# Exploring a minibinder against MsrB

Our target is the bacterial peptide methionine sulfoxide reductase MsrB.

Target sequence: MRDTDEKVVKSDAEWRKELTPEQYAVTRKAATERPFTGEYLYNKEKGVYACVACGLPLFSSDTKFDSGSGWPSFWDVIETGNVELRQDNSHGMRRTEAVCARCGSHLGHLFNDGPREKTGQRYCINSASLKFHEGMDI

Starting binder: QPPFSYEELKEVVEHVKKLYPSREGILNVLFDIAFGIASWEQNENPEMTDEDMDRRFEELKQIFLEILQ

Co-folded model of the target and the binder:
Amino acid sequence: MRDTDEKVVKSDAEWRKELTPEQYAVTRKAATERPFTGEYLYNKEKGVYACVACGLPLFSSDTKFDSGSGWPSFWDVIETGNVELRQDNSHGMRRTEAVCARCGSHLGHLFNDGPREKTGQRYCINSASLKFHEGMDI
Amino acid sequence: QPPFSYEELKEVVEHVKKLYPSREGILNVLFDIAFGIASWEQNENPEMTDEDMDRRFEELKQIFLEILQ
């Protein structure tokens, strides 16, 4: 069974018990963490960033870069099917929301101003949506 | 967490200017930061309406534009 073949669906009450208030606000209510304060903003360790809610691998440290944006930034996903992209027209803007494909947790947004020598993409991701696993599995 | 001071916003602009060679690239990131700050302030202040948040976002964009000049 593939990681995304079976979605993770839980009640709001169950998520509140499993997640810290900040993690819950970010992943379930699409709140934005304060810029420049996230746990993983300056993390330079090798490893995998997984969905904090369901554990699905989302980003590799190999694609992490300093965008100056105040949030962890990645120029690619670890596996195409693990991050779902949705159109976000809120607040008079046209942005692309990134969500965990398995549990629907809000992660952040995708921009097209990333490193041109790579994908040209910038996945701008809340640290509170991620759990880092140090290692070489990438 | 306290609001961002004007001096902190100036430091943000200086850092972003070092990372991007074009005005377009600088503005794309600064406006993303402006939105993120406004959104975070709304999270911290339950009385802040969506209209208040939108107004704050526009205000922060103008502050960044003034600093960038």
């Amino acid at each position: 069974m593939r990681d995304t073949d079976e979605k993770v669906v839980k009640s709001d009450a169950e998520w509140r018990k499993e997640l810290t208030p900040e993690q819950y606000a970010v992943t379930r209510k699409a709140a934005t963490e304060r810029p420049f304060t996230g746990e993983y903003l300056y993390n330079k360790e090798k490893g995998v960033y997984a969905c904090v809610a369901c554990g699905l691998p989302l980003f590799s440290s190999d694609t992490k870069f300093d965008s100056g944006s105040g949030w962890p930034s990645f120029w690619d996903v670890i596996e195409t099917g693990n991050v779902e992209l949705r159109q976000d027209n809120s607040h008079g803007m046209r942005r692309t929301e990134a969500v965990c494909a398995r549990c629907g947790s809000h992660l952040g947004h995708l921009f097209n101003d990333g490193p041109r020598e790579k994908t040209g993409q910038r996945y701008c991701i809340n640290s509170a949506s991620l759990k880092f696993h140090e290692g070489m599995d990438i | 967490q306290p609001p961002f001071s004007y001096e902190e916003l100036k430091e943000v602009v200086e850092h972003v200017k070092k990372l991007y060679p074009s005005r377009e690239g600088i503005l794309n990131v600064l406006f993303d930061i402006a939105f993120g700050i406004a959104s975070w302030e709304q999270n911290e202040n339950p009385e802040m309406t969506d209209e208040d948040m939108d107004r704050r976002f526009e205000e922060l964009k103008q502050i960044f534009l003034e600093i960038l000049q």

Every structure and outcome here is a computer prediction, not a measurement.

## 1. Position 33

We begin in the binder's second helix with I to K at position 33, and predicted affinity decreases sharply. The isoleucine rests against the target's F36 and S69. With lysine there is no reliable placement of the binder, so we have no new contacts to inspect. A likely explanation is the cost of burying a charge beside an aromatic ring. We keep isoleucine.

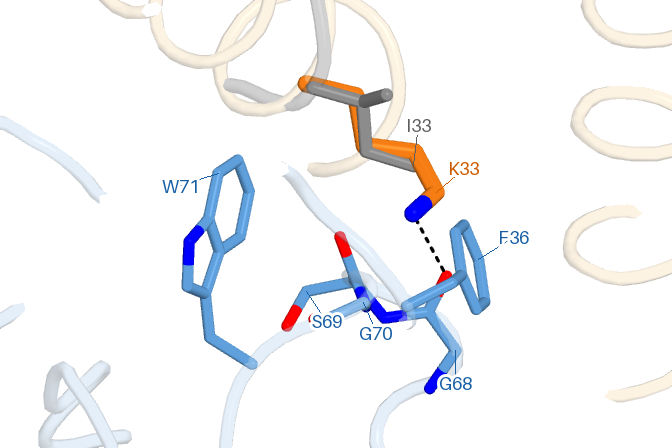
I to K at position 33, with the old side chain gray, the new one orange, and target residues, including F36, S69 and W71, blue. Only one of the repeated predictions is pictured each time, with dashes for its possible hydrogen bonds; the text goes by what most predictions agree on, which may be fewer bonds.

## 2. Position 2

In the binder's opening loop, P to R at position 2 ranks about the same as the starting design. Both residues hydrogen-bond to the target's R34 through the backbone, which may explain the tolerance. Arginine also brings a like charge near R34, and binder I37 loses touch with target P35, at no evident net cost. Proline stays.

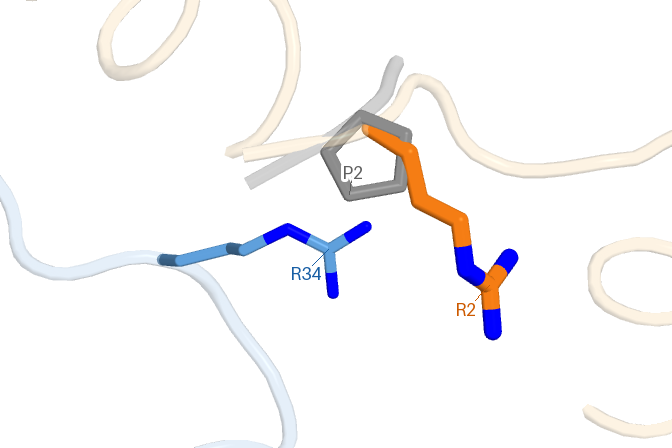
P to R at position 2, beside target R34.

## 3. Position 29

Back in the second helix, V to Q at position 29 leaves predicted binding essentially unchanged. Valine leans on the target's S69, whereas glutamine's amide hydrogen-bonds to its D113. It looks like an even trade, and we stay with valine.

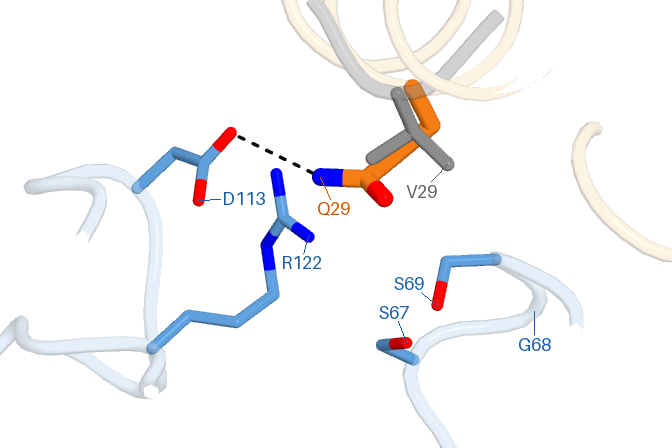
V to Q at position 29, near target S69 and D113.

## 4. Positions 8 and 19

This mutant pairs E to K at position 8 with L to Y at position 19, both in the first helix, and ranks level with the starting design. Neither residue at position 8 holds a steady contact. Tyrosine keeps leucine's contacts with target D66 and S67, reaches G68 and hydrogen-bonds to D66. But its neighbors adjust, and binder H15 gives up its own bond to D66. Gains and losses may cancel, and we take neither substitution.

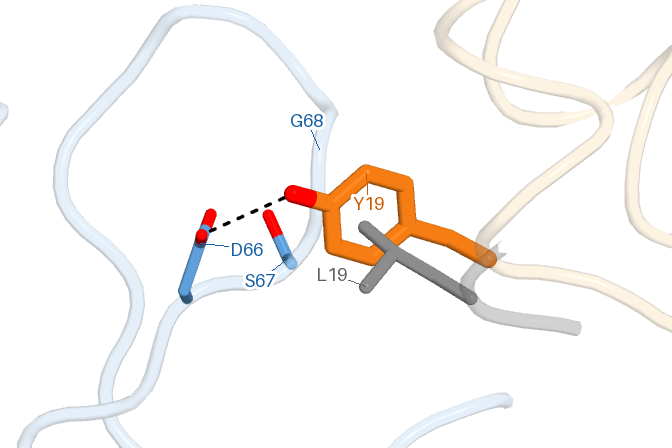
L to Y at position 19, with target D66, S67 and G68.

## 5. Position 36

Now consider G to Y at position 36, in the second helix, which is predicted to diminish binding. Glycine only grazes the target's T32, P35 and W71. Tyrosine presses against target T32, W71 and F111 and hydrogen-bonds to H109. Yet binder I37 and F57 lose their hold on target P35 and M93, respectively. Perhaps the large ring props the surfaces apart. Glycine remains.

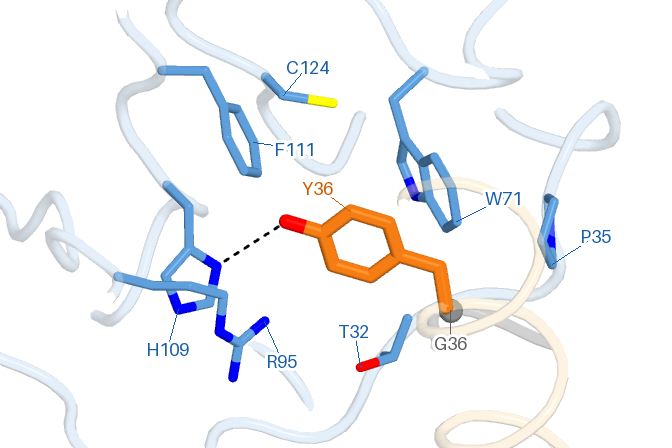
G to Y at position 36, among target T32, W71, H109 and F111.

## 6. Position 39

A turn further along, S to E at position 39 is predicted to boost binding. Serine hydrogen-bonds to the target's T32. The longer glutamate keeps that bond, lies against T32 and reaches target R95 to form a salt bridge. That charge pairing plausibly outweighs losses elsewhere, including the bond from binder D54 to target H91. This becomes the best design so far.

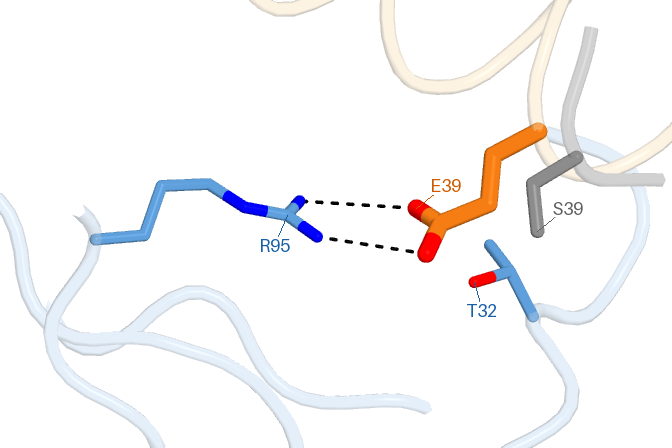
S to E at position 39, with target T32 and R95.

## 7. Positions 29 and 32

On that background, V to Q at position 29 and D to E at position 32 give a poorer predicted binder. In the second helix, position 29 still touches target S69. Position 32 still meets target F111, pairs with R122 and sits near the like charge of D113. So the contacts don't explain the decline, and we drop both substitutions.

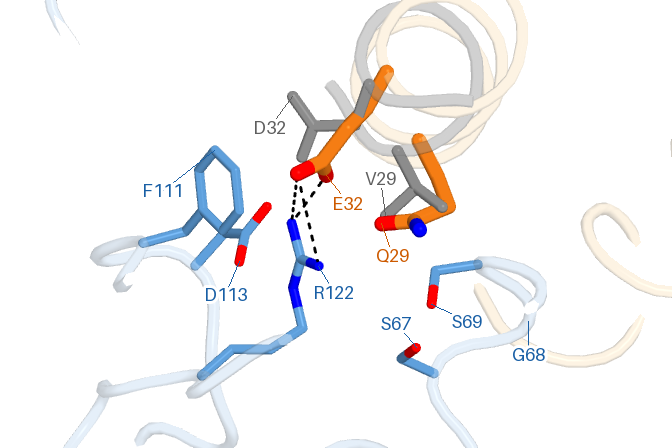
V to Q at position 29 and D to E at position 32, near target S69, F111, D113 and R122.

## 8. Positions 39 and 43

Further along that helix, we combine E to W at position 39 with N to D at position 43, and the mutant ranks far worse. Tryptophan finds target H91 but gives up glutamate's bonds to T32 and R95. Asparagine sits against target A31 and hydrogen-bonds to the T32 backbone, while aspartate, lacking the amide donor, hardly reaches either. Either loss could matter, and both substitutions are discarded.

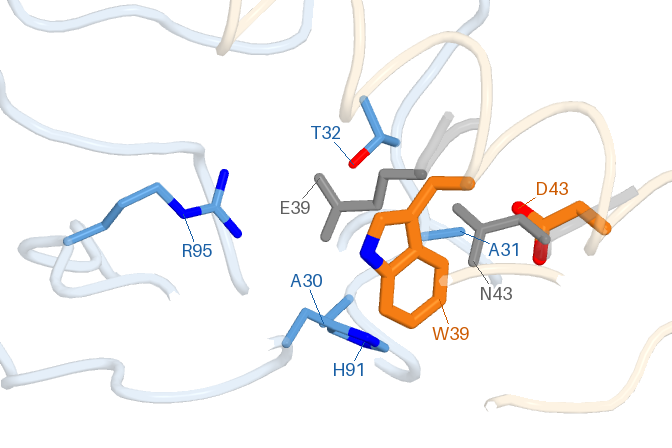
E to W at position 39 and N to D at position 43, with target A31, T32, H91 and R95.

## 9. Positions 40 and 54

With W to L at position 40, in the second helix, and D to S at position 54, in the third, predicted affinity decreases steeply. Tryptophan's broad ring covers target R34 and P35, but leucine reaches only R34. Binder N43 also loses its bond to the target's T32 backbone. Position 54 merely brushes target H91 either way, so suspicion falls on the missing ring, though this pair cannot prove it. We keep neither.

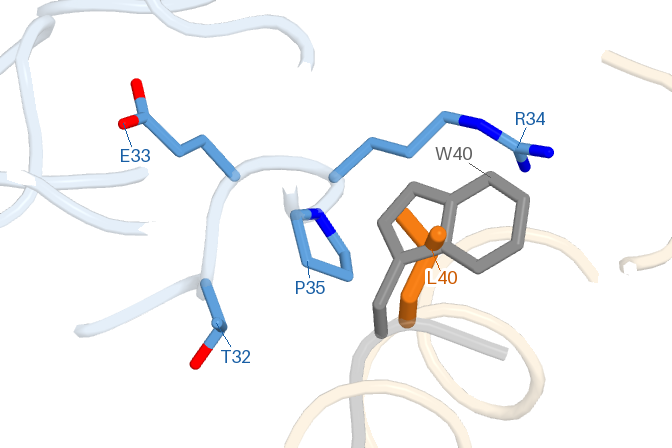
W to L at position 40, beside target R34 and P35.

## 10. Position 8

In the first helix, E to V at position 8 ranks worse. Glutamate only skims target R34, and valine has no stable contact. The larger change is nearby, where binder Q1 and P2 let go of target R34, and binder F4 leaves target F36. Valine may be unsettling the opening loop indirectly, and we retain glutamate.

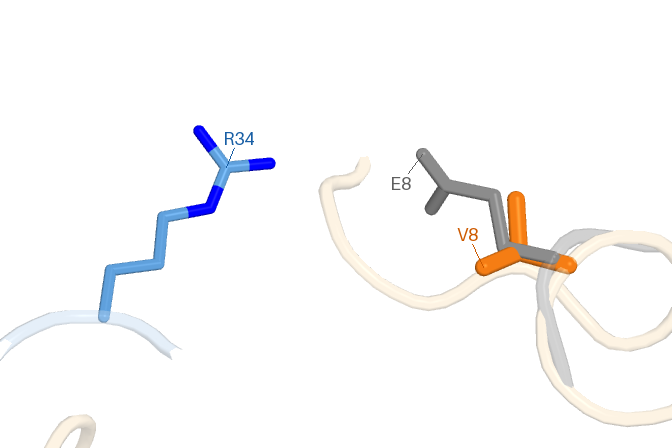
E to V at position 8, near target R34.

## 11. Positions 1 and 50

Next come Q to P at position 1, at the binder's tip, and D to E at position 50, in the third helix. Predicted binding holds steady. Proline rests on target R34 as glutamine does, while position 50 goes from touching target H91 to hydrogen-bonding with it. That bond brings no evident net benefit, and neither substitution goes forward.

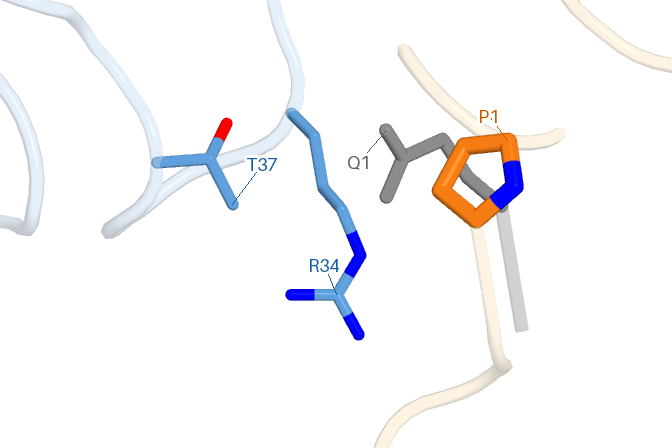
Q to P at position 1, with target R34 and T37.

## 12. Position 35

In the second helix, F to L at position 35 gives a comparable predicted binder. Phenylalanine lies against target H91, M93 and R95. Leucine keeps M93 and R95, and binder I37 regains target P35. A smaller hydrophobic side chain apparently suffices, but the best design so far keeps phenylalanine.

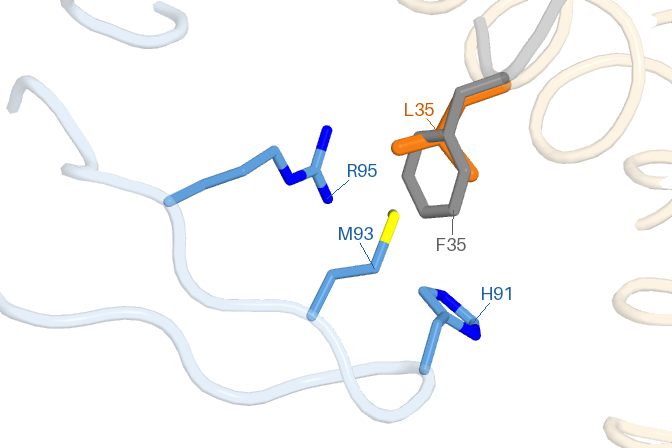
F to L at position 35, with target H91, M93 and R95.

## 13. Position 19

We revisit L to Y at position 19, now alone, and it ranks about the same. Here leucine touches only target D66, while tyrosine spreads across D66, S67 and G68. Again binder H15 loses its bond to target D66, and binder V16 loses target G68. These first-helix neighbors seem to compete for the same loop. Leucine stays.

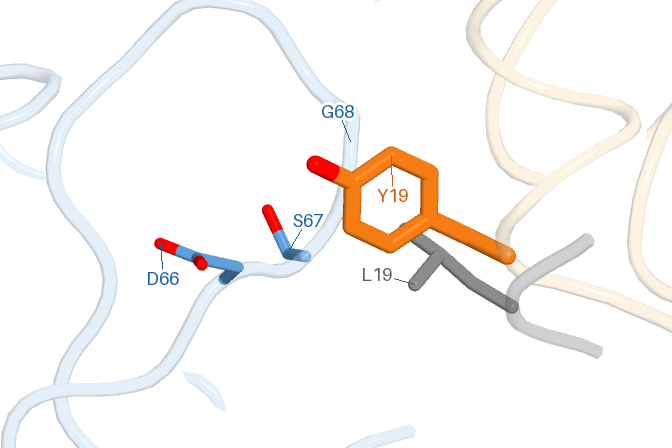
L to Y at position 19, alongside target D66, S67 and G68.

## 14. Positions 32 and 53

Take D to Q at position 32, in the second helix, with M to L at position 53, in the third: predicted affinity increases. Aspartate forms a salt bridge with target R122 but lies close to the negative D113. Neutral glutamine hydrogen-bonds to both and stays against target F111, and binder N28 gains a bond to D113 too. Position 53 touches target H91 before and after. Relief of charge repulsion is a reasonable reading, although neither substitution is tested alone. Both join the best design so far.

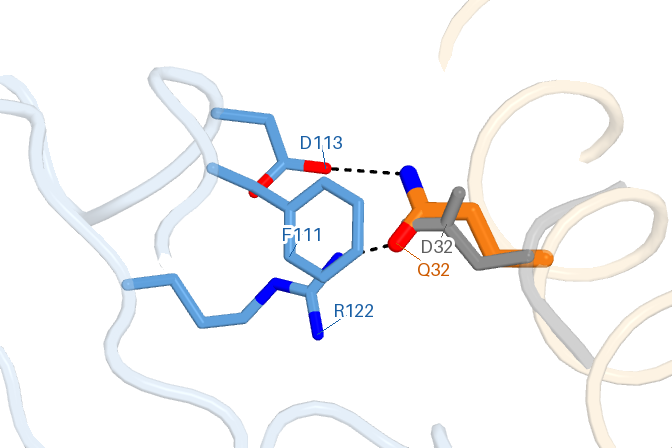
D to Q at position 32, with target F111, D113 and R122.

## 15. Position 29

One helical turn before binder Q32, V to I at position 29 makes a better predicted binder. Valine rests on target S69, whereas isoleucine only lightly brushes S67, G68, S69, D113 and R122. These contacts don't account for the gain, though isoleucine might fill the space better or favor the helix. We carry it forward.

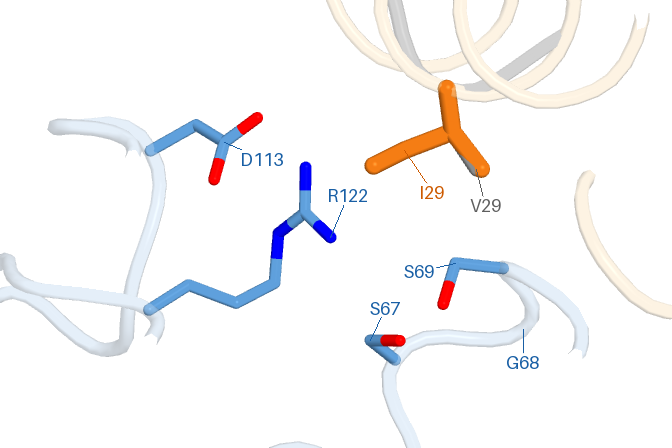
V to I at position 29, among target S67, G68, S69, D113 and R122.

## 16. Position 8

Returning to the first helix, E to L at position 8 leaves predicted affinity about where it is. Glutamate's faint touch on target R34 disappears, but the opening loop keeps its contacts. So valine's penalty probably isn't just lost charge, and may reflect its poorer fit in a helix. Glutamate stays.

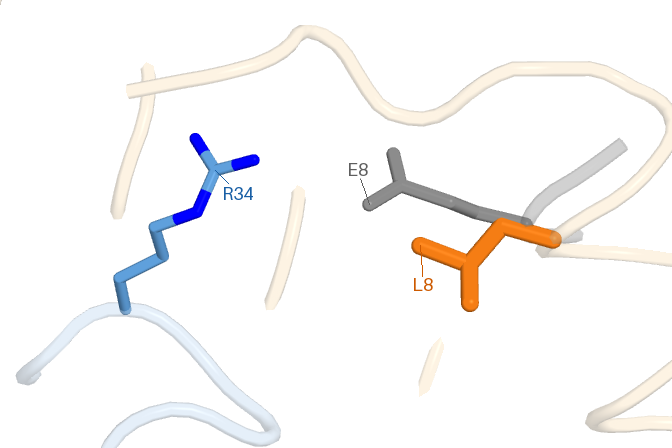
E to L at position 8, near target R34.

## What this target wants

The best design overall ranks far better than the start. It carries V to I at position 29, D to Q at position 32, S to E at position 39 and M to L at position 53.

Final binder: QPPFSYEELKEVVEHVKKLYPSREGILNILFQIAFGIAEWEQNENPEMTDEDLDRRFEELKQIFLEILQ

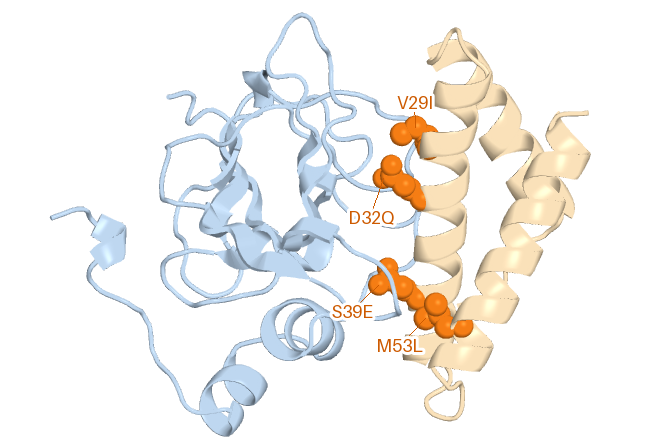
The final complex, with the target pale blue, the binder pale orange and the substituted side chains as orange spheres.

The predictions favor an interface built around the binder's second helix. Its nonpolar anchors are I33 against target F36 and, probably, the broad W40 over target R34 and P35. Position 35 accepts phenylalanine or leucine, position 29 prefers isoleucine, and position 36 does better as glycine than tyrosine.

For polar contacts, they favor glutamate at 39, facing target T32 and R95. Paired substitutions also suggest neutral amides at 32, between target D113 and R122, and at 43, by the target's T32 backbone. Around this center, the binder's opening loop holds target R34, its first helix meets target F36 and D66 to G68, and its L53 rests on target H91.

The predictions argue against lysine at 33, valine at 8 and the paired substitutions tried at 29 and 32, 39 and 43, and 40 and 54. They also caution against adding bulk that wins new contacts by displacing existing ones.